Designing a nanobody against a bacterial SAM hydroxide adenosyltransferase domain

The target was the C-terminal domain of a bacterial S-adenosyl-L-methionine hydroxide adenosyltransferase, possibly one domain of a longer protein. The binder was a nanobody of 112 residues. Every structure here was modeled, and every verdict on binding was a prediction computed from the modeled interface, not a measurement. Both chains are numbered sequentially from their first residue.

Target sequence: MHWSSVREAHGAVAGTVLHVDRFGNLVTSIRAEAFESFGAVSVRLAGRALPFVGTYGDLTPGQAGALVGGSGRLEIAVREGSAAARLRARRGTPVVVSRSSPVRRVRRRP

Starting nanobody, the first baseline: EVQLVESGGGLVQAGGSLRLSCVASGITLSDILLAWYRQPPGNERDWVATIHGSDTYEADSVKGRFTVSRDNAKNTLYLQMNSLEPEDTATYYCWDWLDDIWGQGTLVTVSS

Predicted structure:
């Protein structure tokens, strides 16, 4: 795990894909603790929005989504498929978790 | 205010090279997550390359041909593009994905 692969800012946590597991899931550098205080979250992989779900079973077959896996990290999966293949993603692909917002807001640094 | 400004795009023949620059103002680019994206005509933005600290990553379609780098003294992100192909034609953007700030883009056209 690369020490500097996760950054936090107001309402967002950014990281990268660390590796692809044997099922084709994308295991990211973002630990669940980094966003547990966010409440509802939005997840983007390489800019693409994905639903955040509680378990793999919450996805429909072929659906891509993000969840906290057994590793304690944000993972991205496709139910009955390979997230790496479907989303054309690999080690180093950027990922962001943000607080969900029903309206767009101007983002600023403190 | 934070701004990212890309430059260095233009018309180039297949097999040629270009170096893109992304100059930041209002923010220091040291140790933040930065990426290059591109938007081919009529398509969505695609990831090209990421730099984080000293680590770099490239999309498979450009691996071995494109190199991302950063000059902290000039607050500038670079994309060196070699062995260009017509499929590389796109508007290229730099992105600070933690702050969700994009540049306005620089157009690269690769002719055959």
């Amino acid at each position: 795990m690369h020490w500097s692969s996760v950054r936090e800012a107001h309402g967002a946590v950014a990281g990268t894909v660390l590796h692809v597991d044997r099922f084709g899931n994308l295991v990211t550098s973002i630990r669940a603790e980094a966003f547990e205080s966010f409440g509802a979250v939005s997840v983007r992989l390489a800019g693409r929005a994905l639903p955040f779900v509680g378990t793999y079973g919450d996805l429909t077959p072929g659906q891509a989504g993000a969840l906290v896996g057994g590793s304690g990290r944000l993972e991205i999966a496709v139910r009955e498929g390979s997230a790496a293949a479907r989303l054309r993603a690999r080690r180093g692909t950027p990922v962001v978790v943000s607080r969900s917002s029903p309206v767009r807001r101007v983002r600023r640094r403190p | 205010e934070v701004q990212l400004v890309e430059s260095g795009g233009g018309l180039v023949q297949a097999g040629g090279s270009l170096r893109l620059s992304c100059v930041a103002s209002g923010i220091t680019l040291s140790d933040i997550l930065l990426a290059w994206y591109r938007q081919p005509p009529g398509n969505e933005r695609d990831w090209v390359a990421t730099i984080h600290g000293s680590d770099t990553y490239e999309a498979d379609s450009v691996k071995g041909r494109f190199t991302v780098s950063r000059d902290n003294a000039k607050n500038t992100l670079y994309l060196q593009m070699n062995s260009l192909e017509p499929e590389d034609t796109a508007t290229y953007y730099c992105w600070d994905w933690l702050d969700d700030i994009w540049g306005q883009g620089t157009l690269v056209t690769v002719s055959s």

The site combined two target strands, around Ala12 to Thr16 and Gly92 to Val96, with nearby loops carrying Ser4, Ala46, Arg90 and Arg91. It offered small, largely nonpolar surfaces edged by positive charge. In the starting model, the binder's Trp97 and Leu98 in CDR3 covered the first strand, with Trp97 also reaching Pro94 and Val96. Leu33 in CDR1 lay on Ala14 and Gly15. In CDR2, the side chains of Thr50 and His52 hydrogen-bonded to the backbones of Gly92 and Ser4, Tyr57 lay against Arg91 and Gly92, and the backbone of Glu58 bonded to Arg90. Framework residue Trp47 covered Gly92 to Pro94, and Asp60 paired with Arg90.

The first variant was W97F/L98E, two neighboring swaps in CDR3. It was predicted to bind the target more loosely than the baseline, which stayed unchanged. Trp97 had covered Ala14, Thr16, Pro94 and Val96, and Leu98 had covered Arg7, Ala12, Val13 and Ala14; the variant could not be placed reliably. In that arrangement, a charged glutamate was probably a poor replacement for a leucine resting on alanines and a valine.

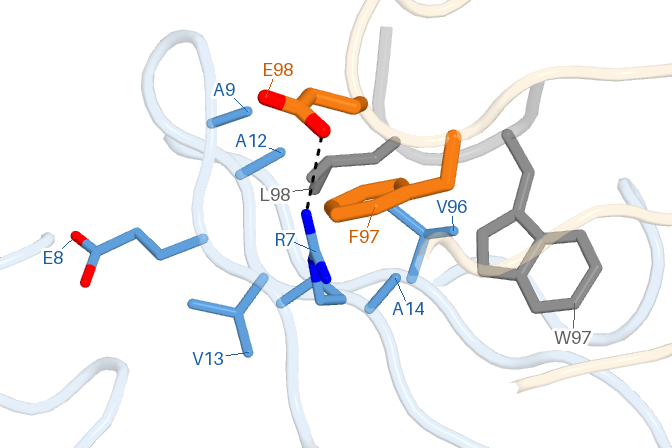
W97F/L98E near target residues Arg7, Glu8, Ala9, Ala12, Val13, Ala14 and Val96, with the old side chains gray, the new ones orange and the target blue. Throughout, dashed lines are the polar contacts of just the one model drawn; a bond that most other predictions lack is treated as absent in the text.

Next came I32F/D55T/Y57L/L98I. Checked in silico, it looked like a downgrade, and the baseline was kept. Ile32 and Asp55 had only grazed Arg7 and His2, whereas Tyr57 and Leu98 had made fuller contact. No dependable pose emerged. The loss of Tyr57's aromatic ring beside Arg91 may have contributed, though four swaps came together.

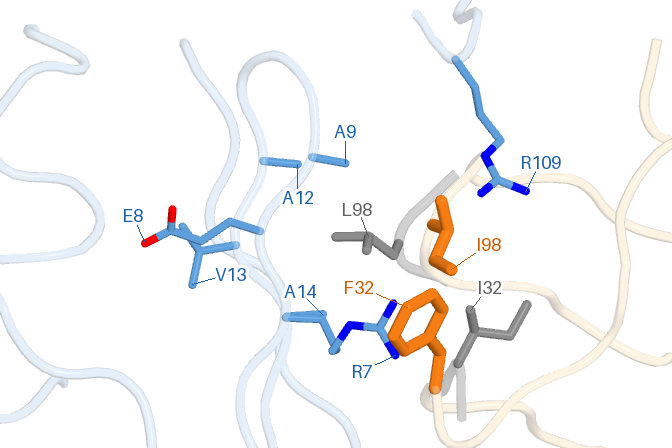
I32F and L98I, laid onto the earlier design's pose, near target residues Arg7, Glu8, Ala9, Ala12, Val13, Ala14 and Arg109.

The variant H52W/Y57P/L98I/D100S followed. Its predicted binding trailed that of the baseline, so none of its swaps was carried forward. His52 had bonded to Ser4, Tyr57 had covered Arg91 and Gly92, Leu98 had lain on the first strand, and Asp100 had formed a salt bridge with the target's Arg107. The model settled on no clear arrangement. Serine has no charge with which to replace that salt bridge, a plausible part of the loss.

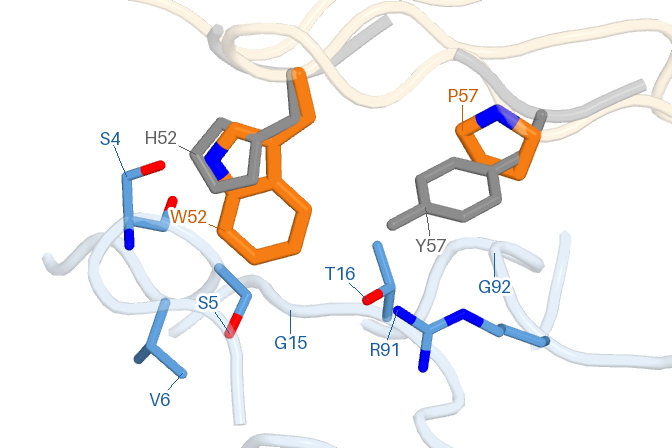
H52W and Y57P, laid onto the earlier design's pose, near target residues Ser4, Ser5, Val6, Gly15, Thr16, Arg91 and Gly92.

D31E/L34T/G53R/E58Y altered CDR1 and CDR2. It was predicted to bind more loosely, and the baseline stood. Asp31, Leu34 and Gly53 had held no steady contact, while Glu58 had bonded to Arg90 through its backbone. The variant's placement was uncertain. Arg53 added positive charge near an arginine-rich surface, which may have been unfavorable, but the swaps cannot be separated.

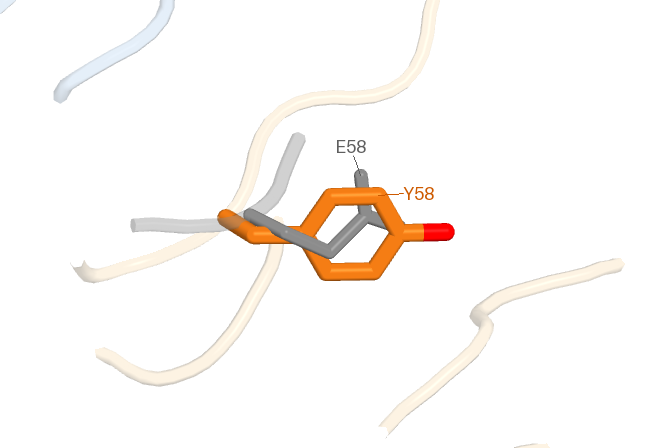
E58Y in CDR2, where no target residue lies close enough to be drawn.

T50D/W97L paired a CDR2 swap with one in CDR3. In silico it looked like a downgrade, and it was set aside. Thr50 had bonded to the backbone of Gly92, and Trp97 had bridged the two target strands. Neither contact could be traced in a reliable pose afterward. Leucine is greasy but lacks an aromatic ring, which may have weakened the hold at position 97.

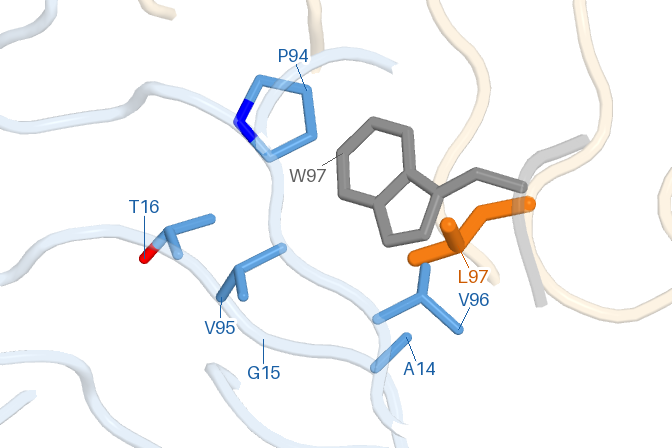
W97L, laid onto the earlier design's pose, near target residues Ala14, Gly15, Thr16, Pro94, Val95 and Val96.

The variant T50Y/H52Q/W97M/D99Y was tried next. Its predicted binding fell below that of the baseline, which remained in place. Thr50, His52 and Trp97 had all touched the target; Asp99 had not. The new side chains had no well-defined positions. Methionine, like leucine, is nonpolar without being aromatic, so the loss of the ring is again a possible reason, not an isolated one.

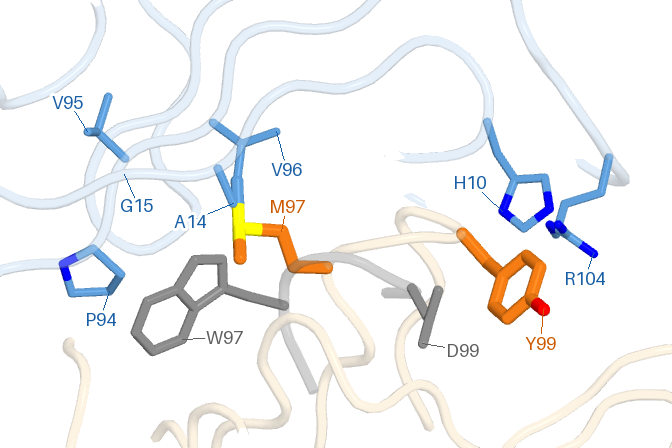
W97M and D99Y near target residues His10, Ala14, Gly15, Pro94, Val95, Val96 and Arg104.

L33F/L98Y put larger aromatic side chains in CDR1 and CDR3. It was predicted to bind the target more loosely, and the baseline did not change. Leu33 had rested on Ala14 and Gly15, and Leu98 on Arg7 and Ala12 to Ala14. The variant had no convincing pose, perhaps because the added bulk did not suit those surfaces.

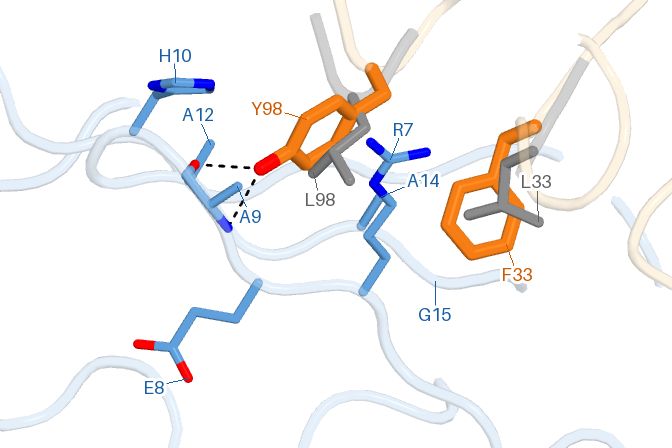
L33F and L98Y near target residues Arg7, Glu8, Ala9, His10, Ala12, Ala14 and Gly15.

I27F was a single swap in CDR1. Checked in silico, it looked like a downgrade, and Ile27 was kept. This residue had made no steady contact with the target, and the modeled pose of the variant was unreliable, so the contacts did not explain the result.

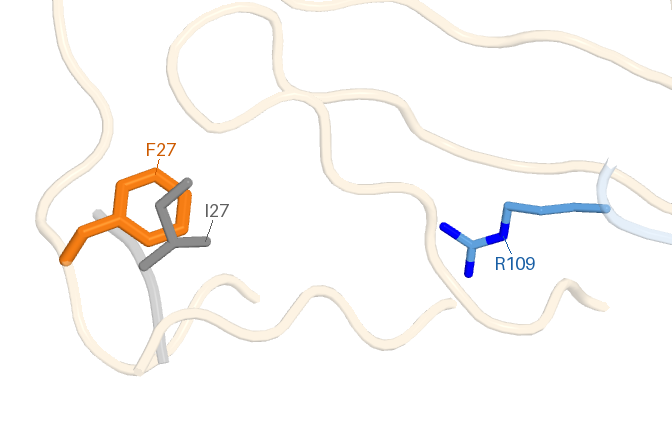
I27F near target residue Arg109.

L34S was another single CDR1 swap. Its predicted binding surpassed that of the baseline, so Ser34 was carried forward. Neither Leu34 nor Ser34 touched the target, but the whole pose shifted. Leu33 gained Thr16 and Pro94, and Trp47 gained Arg90; His52 lost Ser4, Trp97 lost Pro94 and Leu98 lost Ala12. With gains and losses so mixed, the contacts did not settle why the variant scored better.

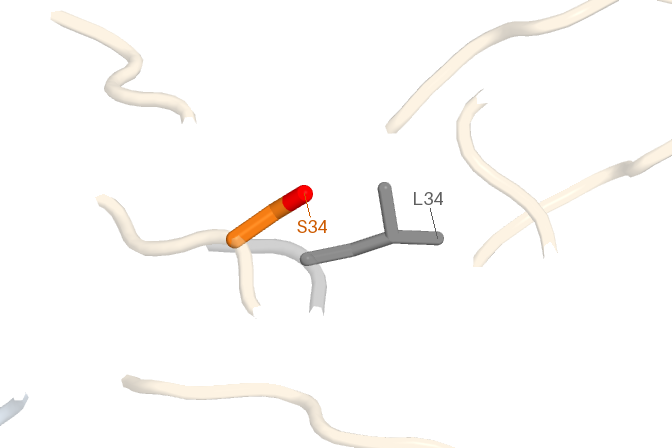
L34S in CDR1, where no target residue lies close enough to be drawn.

On this new baseline, L29F/I32G/W97F/L98E was tested. It was predicted to bind more tightly, and all four swaps were carried forward. Trp97 had touched only Ala12 and Ala14, and Leu98 only His10. Now Phe97 covered Arg7 to Ala9, Ala12 to Ala14 and Val96, and Glu98 formed a salt bridge with Arg7. His52 also gained Arg7, while Leu33 lost Thr16 and Pro94 and Asp100 lost Arg44. The opposite charges of Glu98 and Arg7 probably helped. The same CDR3 pair had fared worse on the starting design, so its value seemed to depend on the surrounding changes.

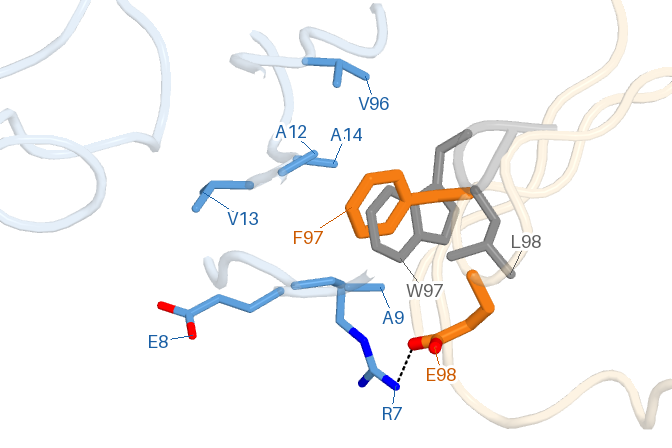
W97F/L98E near target residues Arg7, Glu8, Ala9, Ala12, Val13, Ala14 and Val96.

D55S removed a negative charge from CDR2. In silico it looked like a downgrade, and Asp55 stayed. Neither side chain held a steady contact. Elsewhere, the salt bridge between the binder's Asp100 and the target's Arg44 disappeared, but whether that caused the poorer prediction was unclear.

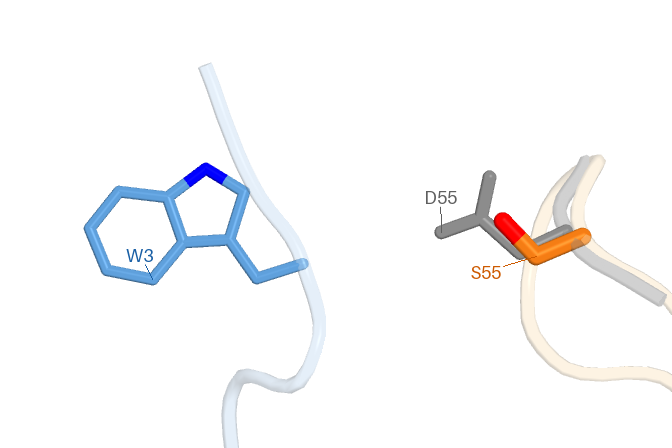
D55S near target residue Trp3.

Y57K/F97L altered two contact residues. Its predicted binding trailed the baseline's by a large margin, and both swaps were dropped. Tyr57 had covered Arg91 and Gly92, and Phe97 had covered much of the first strand; no trustworthy pose replaced them. Lysine would bring positive charge toward Arg91, a likely handicap.

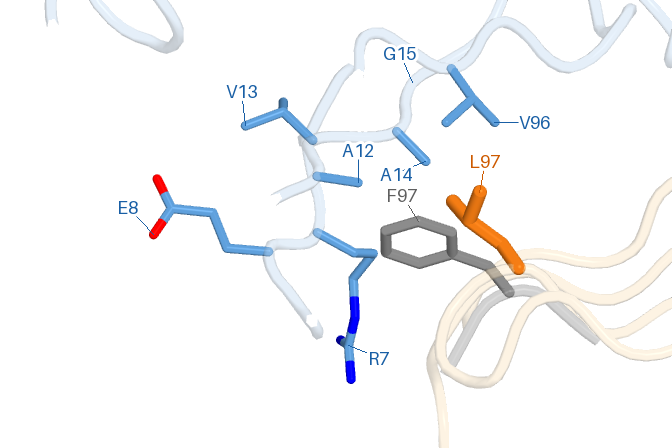
F97L, laid onto the earlier design's pose, near target residues Arg7, Glu8, Ala12, Val13, Ala14, Gly15 and Val96.

Y57R/F97D changed the same two positions. It was predicted to bind far more loosely, leaving the baseline as it was. Once more the contacts of Tyr57 and Phe97 had no dependable successors. A charged aspartate was probably ill suited to the nonpolar surface of Ala12, Val13 and Ala14, although Arg57 may have done harm too.

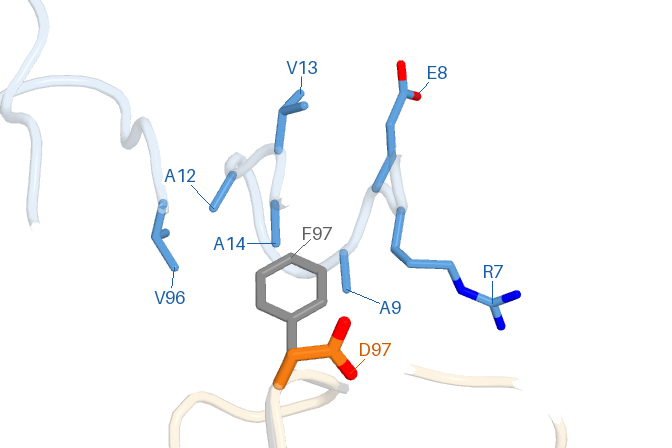
F97D, laid onto the earlier design's pose, near target residues Arg7, Glu8, Ala9, Ala12, Val13, Ala14 and Val96.

Y57I/F97Y was also checked in silico and looked like a severe downgrade, so Tyr57 and Phe97 remained. Ile57 lacked an aromatic ring, whereas Tyr97 kept one and added a polar hydroxyl. Either change could have mattered, and the variant's uncertain pose could not separate them.

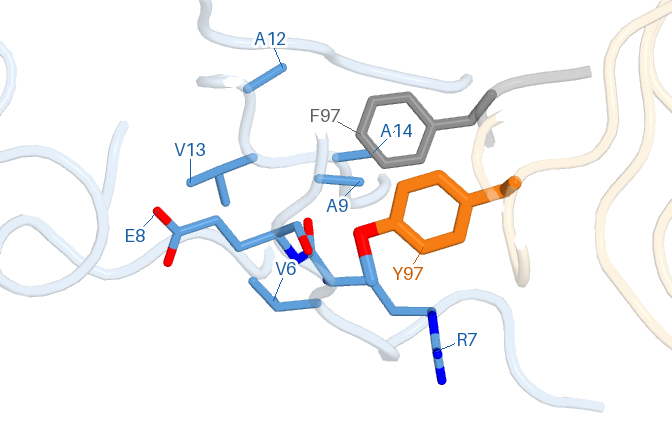
F97Y near target residues Val6, Arg7, Glu8, Ala9, Ala12, Val13 and Ala14.

H52I was a single swap in CDR2. Its predicted binding surpassed that of the baseline, and Ile52 was carried forward. Both His52 and Ile52 lay against Ser5 and Arg7. The Asp100–Arg44 salt bridge vanished here too, yet the prediction improved, so that loss was not decisive by itself. The listed contacts did not account for the gain.

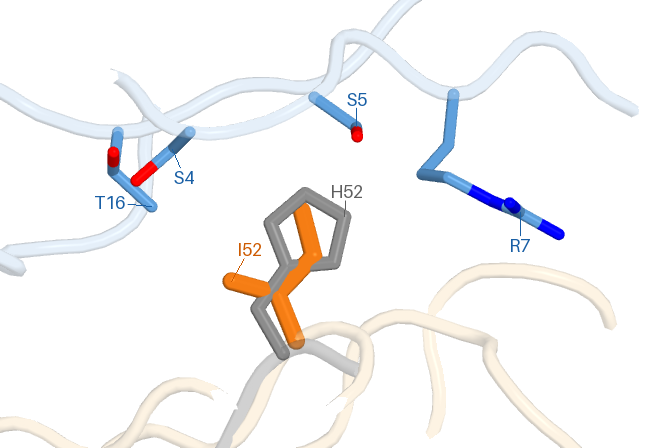
H52I near target residues Ser4, Ser5, Arg7 and Thr16.

D55S/D99G removed two negative charges. It was predicted to bind more tightly than the baseline, and both swaps were carried forward. Asp55 had only grazed Trp3, Asp99 had made no steady contact, and neither replacement touched the target. The contacts left the gain unexplained. D55S alone had fared worse before H52I was in place, so its contribution here remained uncertain.

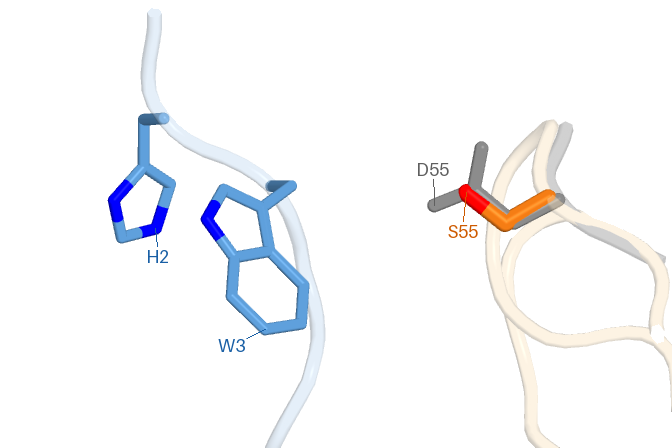
D55S near target residues His2 and Trp3.

D31T/I52H/F97W/E98L came next. In silico it looked like a severe downgrade, and none of it was kept. Trp97 still covered Arg7, Ala12 to Ala14 and Val96, but the contacts of Phe97 with Glu8, Ala9 and His10 were gone. His52 lost Ser4, Ser5 and Arg7, and merely brushed Thr16. Leu98 touched nothing steadily, whereas Glu98 had paired with Arg7; uncharged leucine could not restore that salt bridge, a probable part of the loss.

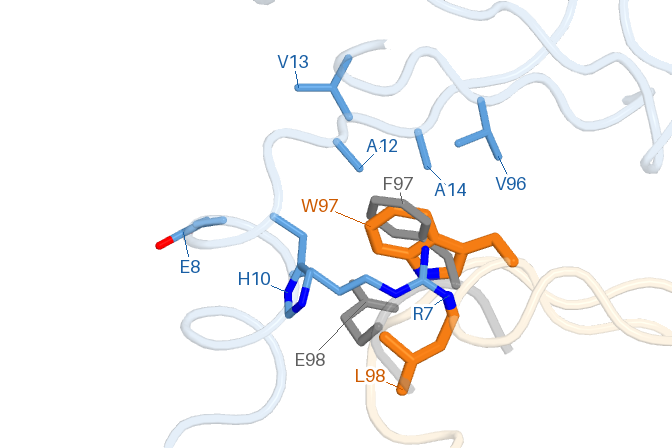
F97W/E98L near target residues Arg7, Glu8, His10, Ala12, Val13, Ala14 and Val96.

G32F put a large aromatic side chain in CDR1. Its predicted binding trailed the baseline's by a large margin, and Gly32 was retained. Gly32 had only skimmed Arg7, while Phe32 pressed on Val6, Arg7 and Ala14. In exchange, Trp95 lost Pro94 and Phe97 lost His10, including its backbone hydrogen bond. The bulk of Phe32 probably disturbed its neighbors, so its own new contacts were no net gain.

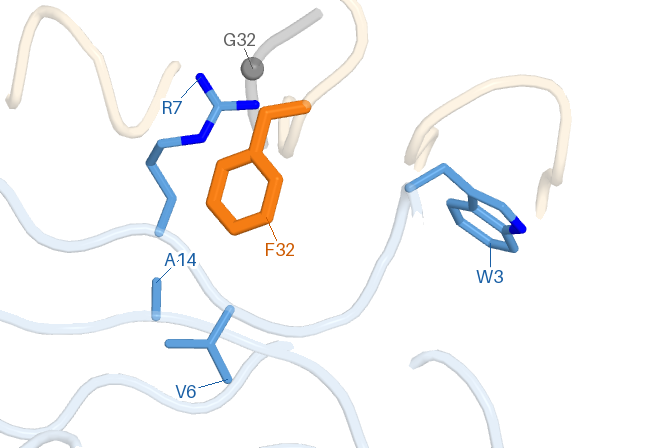
G32F near target residues Trp3, Val6, Arg7 and Ala14.

The best design overall was therefore the D55S/D99G variant, which also carried L34S, L29F, I32G, W97F, L98E and H52I. It was predicted to bind far better than the starting nanobody, with a confidently modeled interface.

Final nanobody: EVQLVESGGGLVQAGGSLRLSCVASGITFSDGLSAWYRQPPGNERDWVATIIGSSTYEADSVKGRFTVSRDNAKNTLYLQMNSLEPEDTATYYCWDFEGDIWGQGTLVTVSS

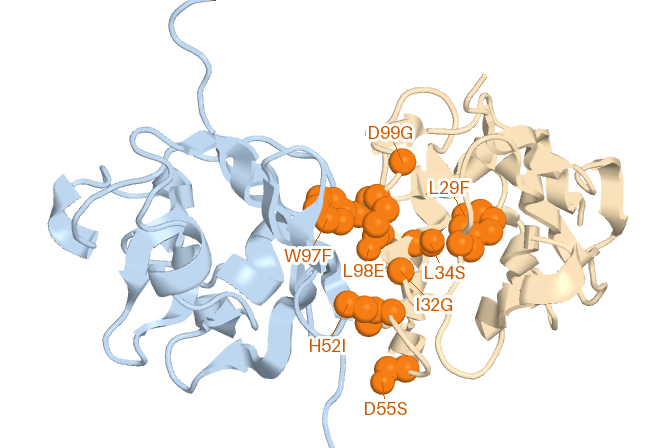
The whole final complex, with the target pale blue, the binder pale orange and the side chains that differ from the start shown as orange spheres.

For this target, the predictions favored a CDR3 that met the first strand with phenylalanine at 97 and a negative charge at 98. Phe97 covered the small nonpolar residues, and Glu98 paired with Arg7. Replacing Phe97 with leucine, aspartate, tyrosine or tryptophan always accompanied a large predicted loss, though never as the only swap. The 97/98 pair also needed the right background.

In CDR2, the predictions favored isoleucine at 52, the one swap there to gain when tested alone. They also favored keeping Tyr57 against Arg91 and Gly92: all five replacements, none aromatic, appeared in weaker variants, but always with other changes. Thr50, bonded to Gly92, was likewise best left alone on the evidence available.

Around the edge, Glu44, Asp46 and Asp60 paired with Arg48, Arg88 and Arg90, so acidic side chains suited the rim and added positive charge was a risk. Not every acid was needed, since the loss of Asp55 and Asp99 together was predicted to help. In CDR1, the predictions favored small residues, glycine at 32 and serine at 34, and warned against phenylalanine at 32, even where it gained contacts of its own.